# Mutating a nanobody against a Nostoc nuclear transport factor 2 family protein

The target is a nuclear transport factor 2 family protein from an unclassified Nostoc.

Target sequence: MSTRKVIENYYEYLNNGFAQGDLSKWVGIFAEDFVMDEQLAGRQEGVQPMAILADKMLEGYTKWIMHLRKVLVEGDQAFVLWEVEATTSNGVDINTKGANYYRVKNDKVVYLSNYHDSVPFNTDVAFTSMRT

Starting nanobody, numbered sequentially along the chain: QVQLQESGGGLVQPGGSLRLSCAASGSVSSILIIGWYRQVPGKERELVATISRRNLPVFADSARGRFTISRGNAKNTVYLQMNNLKPEDTAVYYCWSFDFSAREGETWGQGTQVTVSS

Modelled complex:
Amino acid sequence: MSTRKVIENYYEYLNNGFAQGDLSKWVGIFAEDFVMDEQLAGRQEGVQPMAILADKMLEGYTKWIMHLRKVLVEGDQAFVLWEVEATTSNGVDINTKGANYYRVKNDKVVYLSNYHDSVPFNTDVAFTSMRT
Amino acid sequence: QVQLQESGGGLVQPGGSLRLSCAASGSVSSILIIGWYRQVPGKERELVATISRRNLPVFADSARGRFTISRGNAKNTVYLQMNNLKPEDTAVYYCWSFDFSAREGETWGQGTQVTVSS
Repeated sequence: MSTRKVIENYYEYLNNGFAQGDLSKWVGIFAEDFVMDEQLAGRQEGVQPMAILADKMLEGYTKWIMHLRKVLVEGDQAFVLWEVEATTSNGVDINTKGANYYRVKNDKVVYLSNYHDSVPFNTDVAFTSMRT
Repeated sequence: QVQLQESGGGLVQPGGSLRLSCAASGSVSSILIIGWYRQVPGKERELVATISRRNLPVFADSARGRFTISRGNAKNTVYLQMNNLKPEDTAVYYCWSFDFSAREGETWGQGTQVTVSS
């Protein structure tokens, strides 16, 4: 499977899984030794934090839709420009954009870091509660 | 504090099945994810399977398709059903949880031996 296809599946599984209330396909895209430097959640190591984050997203948001605007691929690396439409469980609408860097290995995401404006997420409790 | 107690280990022939149980007690409402790791002597502990509070399972590649993970009715007990067991599944199986009641977040059980041998 190409790096581009893994990235396309990442966004498909996230969007469909959130809409259906079942993020197991999305979590399944991460390697066991996955590492994330996520701007709200901080550094997370392993796939188990992603299962915890999936639970927290389904509890903390009523809407989560990612729009994949651009994908640039070089070997096993990808850089993605995205937009997000989200609504918190308390009814706060969030519409913003950001960028993700990915490394892919053996058809799994092994590393992710992202960059976005944190102000639109100032009422987030899902990602920010992952910080210890 | 969370306490974890495993049971159900034992000796089984290749191709057989075992069901491991992990009973959680103490601050169980703080558990975010719970499951099993295993350790072969001389090697590091490795993931087998975990299940989140909302029943999202995660499996190691070696376990996928052969093992299932579930919760009991009271949700304080987690089961690992192991089918089609192979000699390479021989290990000490540890219950493991991650919870927000402890500063470091991890709790380990004492382990239960699984031996797959003819």

All structures and changes in binding described here are predicted, not measured.

## Serine 52 to threonine, asparagine 55 to glycine

Gain, loss or no change from these mutations in the binder's CDR2 loop?

Prediction: Gain. Thr52 keeps serine's hydrogen bond to target Asp55 and, with its extra methyl group, packs against target Ala51 and Asp55. Binder position 55 makes no steady contact before or after, and Thr50 eases away from target Gln48. Either mutation could be responsible, and both carry forward in the incumbent, the best design so far.

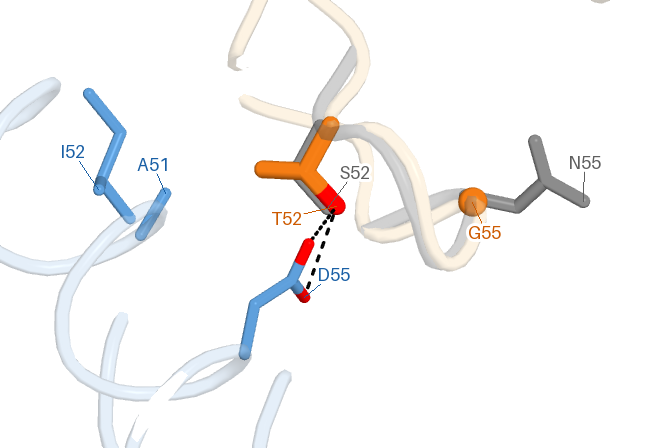
Serine 52 to threonine and asparagine 55 to glycine, with old side chains gray, new ones orange, and target Ala51, Ile52 and Asp55 blue. Here and below, any dashes link polar atoms that lie close in one sampled model; only those that persist from model to model count as bonds in the text.

## Isoleucine 33 to threonine, valine 58 to tryptophan

Do these mutations reduce the binder's affinity?

Prediction: Yes, sharply. In the incumbent, Ile33 rests against target Gln48 and Ile52, and Val58 against target Val47. The variant cannot be placed reliably on the target. Threonine may offer too little hydrophobic surface, or tryptophan may be too bulky.

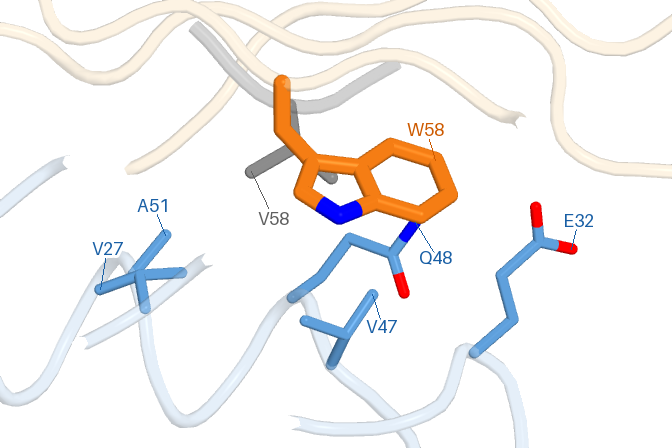
Valine 58 to tryptophan, overlaid on the incumbent's pose, with target Val27, Glu32, Val47, Gln48 and Ala51.

## Leucine 32 to isoleucine, arginine 53 to asparagine

How should this variant rank against the incumbent?

Prediction: Far below it. The incumbent's Leu32 touches target Ile52, while Arg53 makes a backbone hydrogen bond to target Asp55. No dependable bound structure emerges for the variant, so contacts cannot show which mutation does the damage.

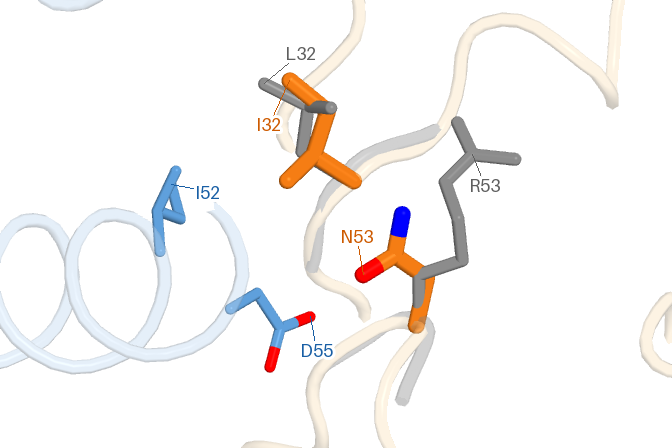
Leucine 32 to isoleucine and arginine 53 to asparagine, overlaid on the incumbent's pose, with target Ile52 and Asp55.

## Arginine 53 to glutamine, leucine 56 to asparagine

True or false: these mutations strengthen binding.

Prediction: False; binding gets much weaker. The variant's placement is uncertain. Binder Leu56 originally lies against target Leu23, Ser24 and Val27, a largely hydrophobic patch that probably suits polar asparagine poorly. Replacing Arg53, whose backbone bonds to target Asp55, may also contribute.

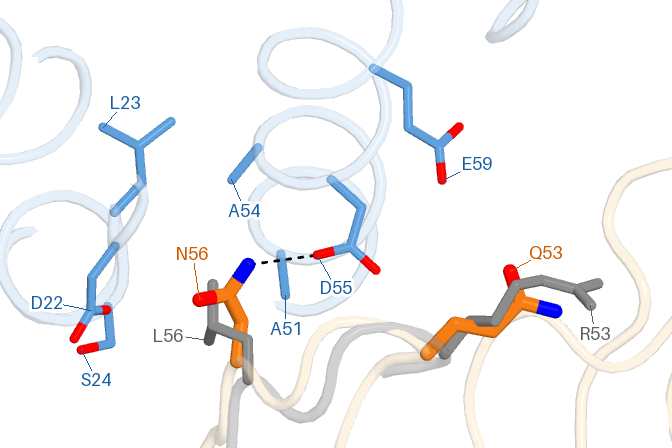
Leucine 56 to asparagine and arginine 53 to glutamine, with target residues including Leu23, Ser24 and Asp55.

## Leucine 32 to isoleucine, threonine 50 to valine

After these mutations, how well does the nanobody bind?

Prediction: Probably far less well. Ile32 still meets target Ile52, and Val50 only grazes target Gln48, as threonine does. Elsewhere, binder Leu47, Arg54 and Trp96 lose their respective contacts with target Glu32, Glu59 and Gln48. The mutated residues' own contacts do not explain the drop; altered branching or the missing hydroxyl may shift the overall fit.

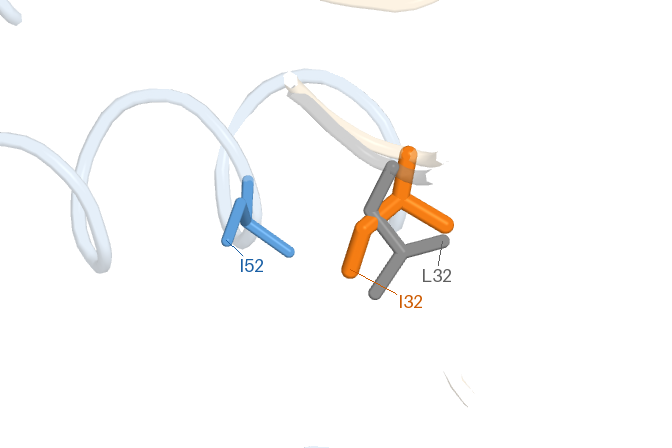
Leucine 32 to isoleucine, with target Ile52.

## Leucine 56 to isoleucine, serine 101 to leucine

Should this variant be considered a downgrade?

Prediction: No, essentially a lateral move. Ile56 retains target Leu23 and Val27 and trades Ser24 for Ala51 and Ala54. Binder position 101 has no steady partner either way. Binder Val58 gains target Gln48, but packing against target Glu32 and Glu59 is lost, so the changes may cancel. The incumbent stays.

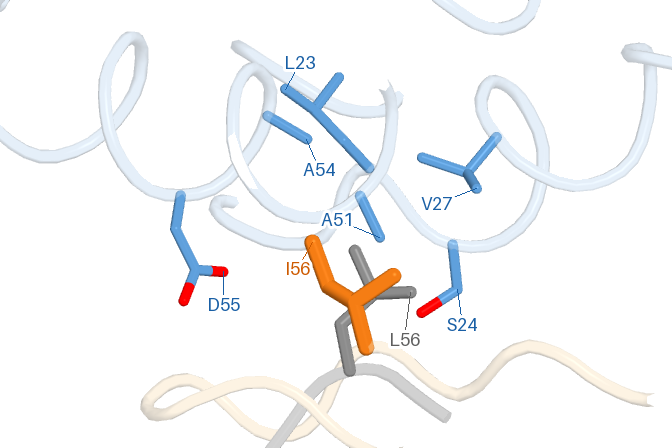
Leucine 56 to isoleucine, with target Leu23, Ser24, Val27, Ala51, Ala54 and Asp55.

## Leucine 56 to isoleucine, proline 57 to threonine

Gain, loss or no change from this pair?

Prediction: Gain. Ile56 again gives up target Ser24, settling among Asp22, Leu23, Val27, Ala51 and Ala54. Where Pro57 has no steady contact, Thr57 forms a backbone hydrogen bond to target Ser24. Binder Asp61 also leaves the like-charged target Glu32 for a salt bridge with Lys108.

Proline restricts the backbone and lacks an amide hydrogen, so removing it may let the loop sit better, although its effect is not isolated. Both mutations carry forward.

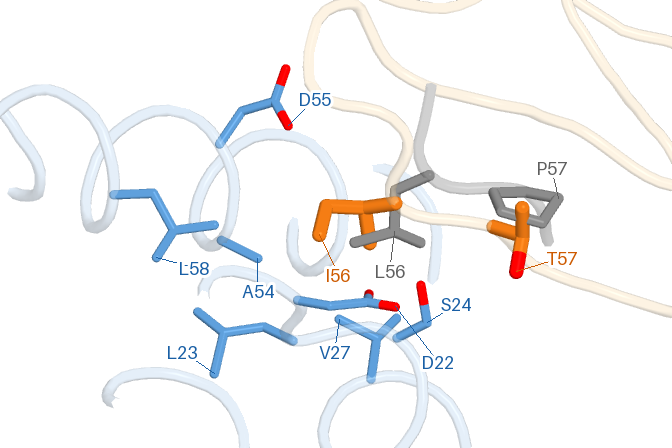
Leucine 56 to isoleucine and proline 57 to threonine, with target residues including Asp22, Leu23, Ser24 and Val27.

## Threonine 50 to tyrosine, isoleucine 56 to leucine

Do these mutations reduce affinity?

Prediction: Yes, they reduce it. Tyr50 still packs against target Gln48 but now hydrogen-bonds to its backbone. Leu56 regains target Ser24 while losing Asp22 and Ala54. Binder Thr57 loses its backbone bond, Asp61 its salt bridge and Leu47 its packing. The large ring, the reshaped side chain at 56, or both may displace their neighbours.

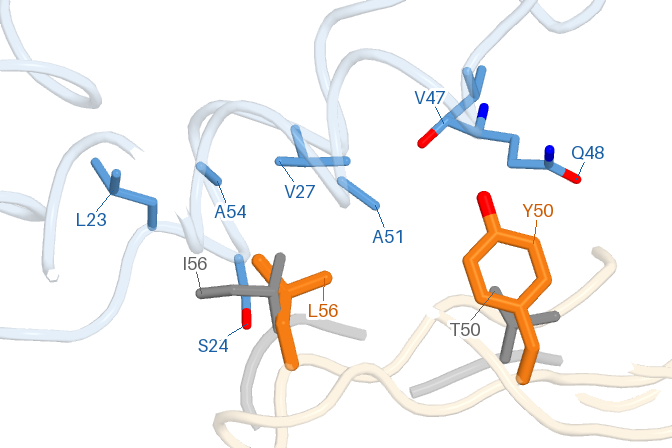
Isoleucine 56 to leucine and threonine 50 to tyrosine, with target residues including Leu23, Ser24, Val27 and Gln48.

## Aspartate 99 to serine, phenylalanine 100 to glutamate, arginine 103 to proline

Where should this CDR3 variant rank against the incumbent?

Prediction: Above it. None of the original residues steadily touches the target, but Glu100 forms a salt bridge with target Lys56, and binder Tyr37 gains a hydrogen bond to target Gln48. The charge pairing is a plausible cause, though Ser99 and Pro103 could shape the loop without making contact. All three mutations join the incumbent.

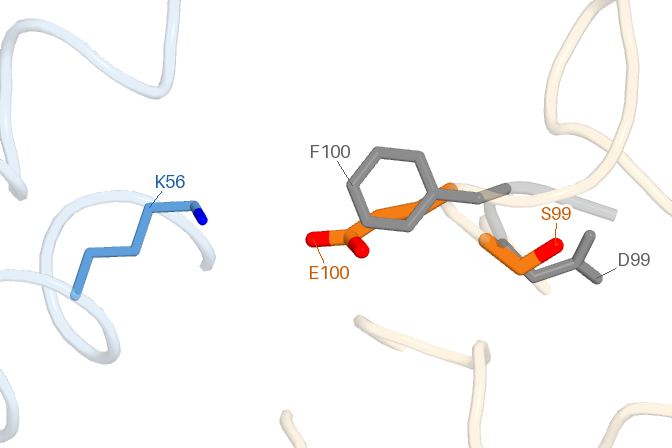
Phenylalanine 100 to glutamate and aspartate 99 to serine, with target Lys56.

## Isoleucine 56 to phenylalanine, threonine 57 to methionine

True or false: this pair strengthens binding.

Prediction: False; binding weakens greatly. Phe56 loses target Val27 and Ala51 and reaches Asp55 and Leu58 instead, suggesting that the ring cannot fit where isoleucine does. Met57 gives up threonine's hydrogen bonds to target Ser24 and finds no replacement.

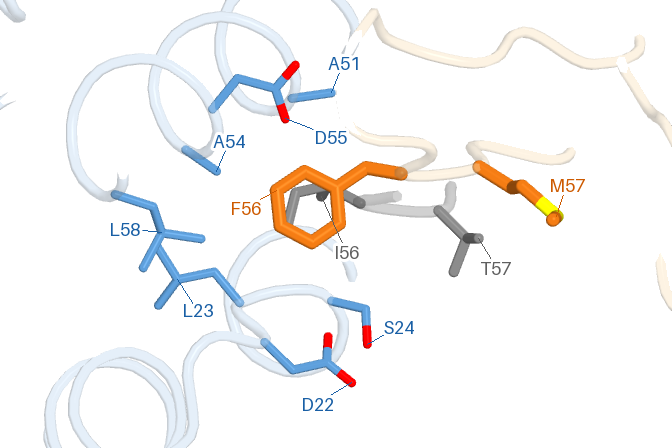
Isoleucine 56 to phenylalanine and threonine 57 to methionine, with target residues including Leu23, Ser24, Asp55 and Leu58.

## Leucine 32 to tyrosine, arginine 53 to lysine, phenylalanine 98 to valine

How well does the nanobody bind after these mutations?

Prediction: Probably much less well. Tyr32 keeps contact with target Ile52, but the shorter Val98 loses it. Lys53 merely brushes target Asp55, without the backbone bond, despite keeping the positive charge. Binder Tyr37 also loses target Gln48. These losses seem to outweigh new packing between binder Arg54 and target Glu59.

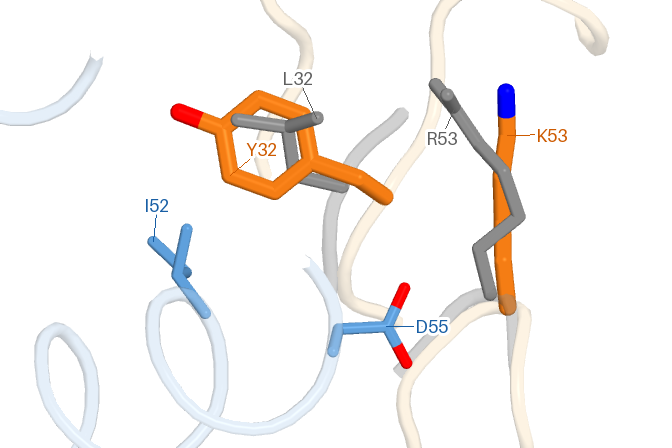
Leucine 32 to tyrosine and arginine 53 to lysine, with target Ile52 and Asp55.

## Threonine 52 to serine, threonine 57 to glutamate

Is this variant a downgrade from the incumbent?

Prediction: No, it is about level. Ser52 packs less but still touches target Ala51 and hydrogen-bonds to Asp55. Glu57 drops the bonds to target Ser24, and binder Tyr37 and Thr50 lose theirs to target Gln48, so these appear dispensable here. New packing by binder Leu47 and Ile56 on Gln48 and Ser24 may compensate. Neither mutation is kept.

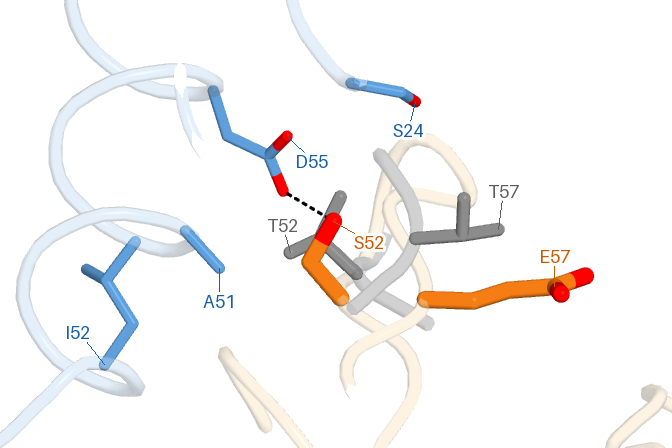
Threonine 52 to serine and threonine 57 to glutamate, with target Ser24, Ala51, Ile52 and Asp55.

## Threonine 52 to leucine, phenylalanine 98 to glutamine

Gain, loss or no change from these mutations?

Prediction: A large loss. Binder Leu52 adds contact with target Ile52 but has no hydroxyl to bond to Asp55, and binder Arg53 loses its backbone bond there too. Polar Gln98 abandons phenylalanine's packing against target Ile52. Either mutation could be costly, and a new salt bridge from binder Arg54 to target Glu59 does not rescue the variant.

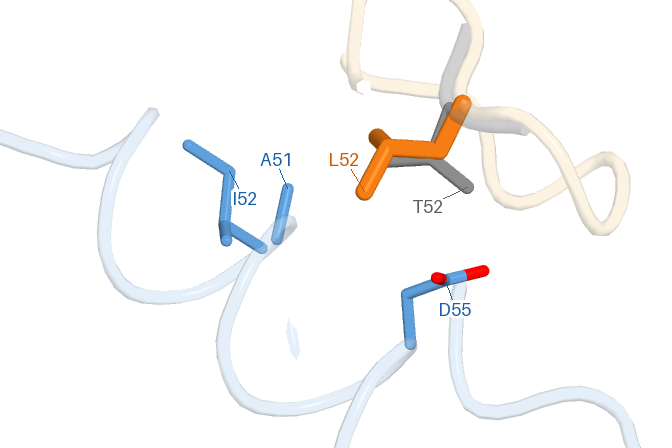
Threonine 52 to leucine, with target Ala51, Ile52 and Asp55.

## Arginine 54 to lysine, threonine 57 to aspartate

Does this pair reduce affinity?

Prediction: Yes, affinity falls. Lys54 preserves arginine's contacts with target Asp55 and Leu58 and adds Glu59. Asp57 only skims target Ser24, while binder Thr50 loses its bond to target Gln48 and Ile56 its contact with target Asp22. The Glu57 variant tolerates similar losses, so the contacts do not fully explain this result.

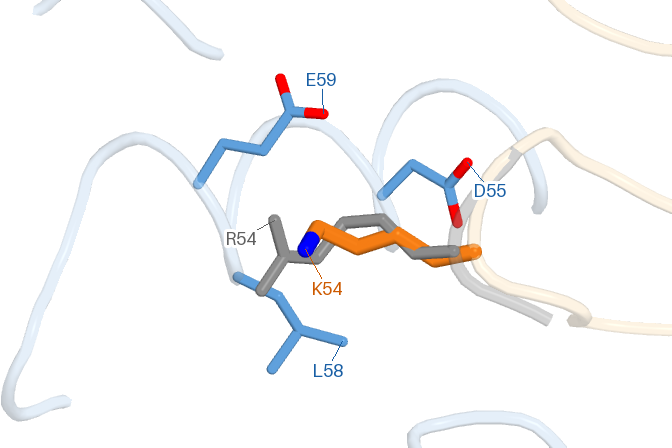
Arginine 54 to lysine, with target Asp55, Leu58 and Glu59.

## Glycine 55 to serine, isoleucine 56 to proline

How should this variant rank against the incumbent?

Prediction: Far below it. The incumbent's Gly55 lightly touches target Ser24 and Asp55, and Ile56 covers the patch around target Leu23. The variant has no reliable bound arrangement. Both mutations restrict the backbone and may distort CDR2, and proline probably cannot reproduce isoleucine's packing.

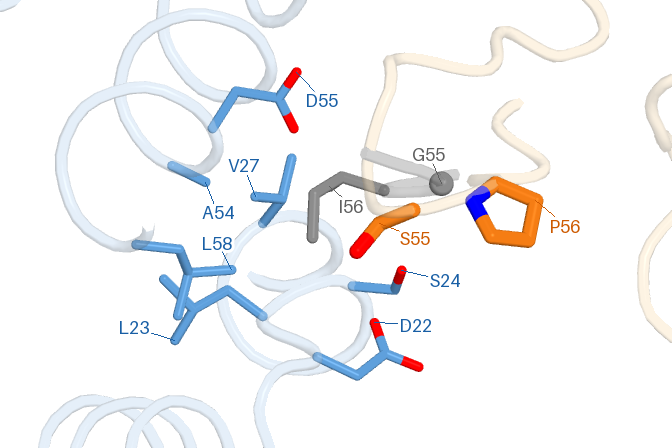
Isoleucine 56 to proline and glycine 55 to serine, overlaid on the incumbent's pose, with target residues including Leu23, Ser24, Val27 and Asp55.

## What this target wants from a binder

The best design carries Thr52, Gly55, Ile56, Thr57, Ser99, Glu100 and Pro103. It is predicted to bind far better than the start, with a confidently modelled interface.

Final sequence: QVQLQESGGGLVQPGGSLRLSCAASGSVSSILIIGWYRQVPGKERELVATITRRGITVFADSARGRFTISRGNAKNTVYLQMNNLKPEDTAVYYCWSFSESAPEGETWGQGTQVTVSS

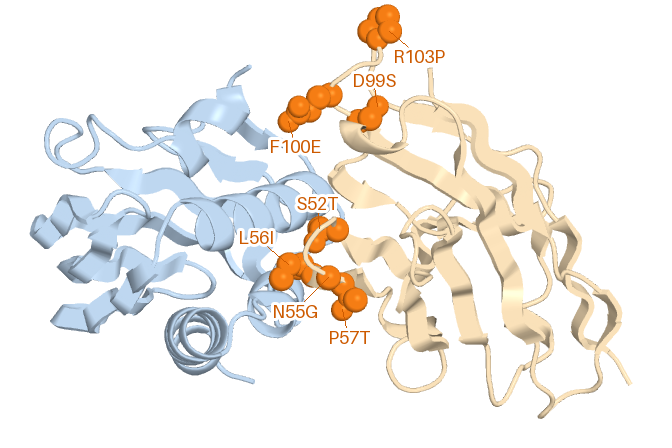
The final complex, with the target pale blue, the binder pale orange and side chains that differ from the start as orange spheres.

The predictions favor an interface centred on CDR2: a small hydroxyl side chain at binder position 52 and the backbone of Arg53 and Arg54 hold target Asp55, while a branched aliphatic residue at 56 covers target Leu23 and Val27. They also favor keeping the binder's hydrophobic Leu32, Ile33 and Phe98 around target Ile52, and Thr50 beside target Gln48. The binder's acidic Asp61 and Glu100 complement target Lys108 and Lys56. Gly55 and Thr57 accompany gains, though the bonds from Thr57 appear replaceable.

The predictions disfavor variants with asparagine, phenylalanine or proline at binder position 56, leucine at 52, tryptophan at 58, or replacements at 32, 33, 50, 53 and 98. Because every mutation comes with others, these warnings apply most firmly to the combinations tried.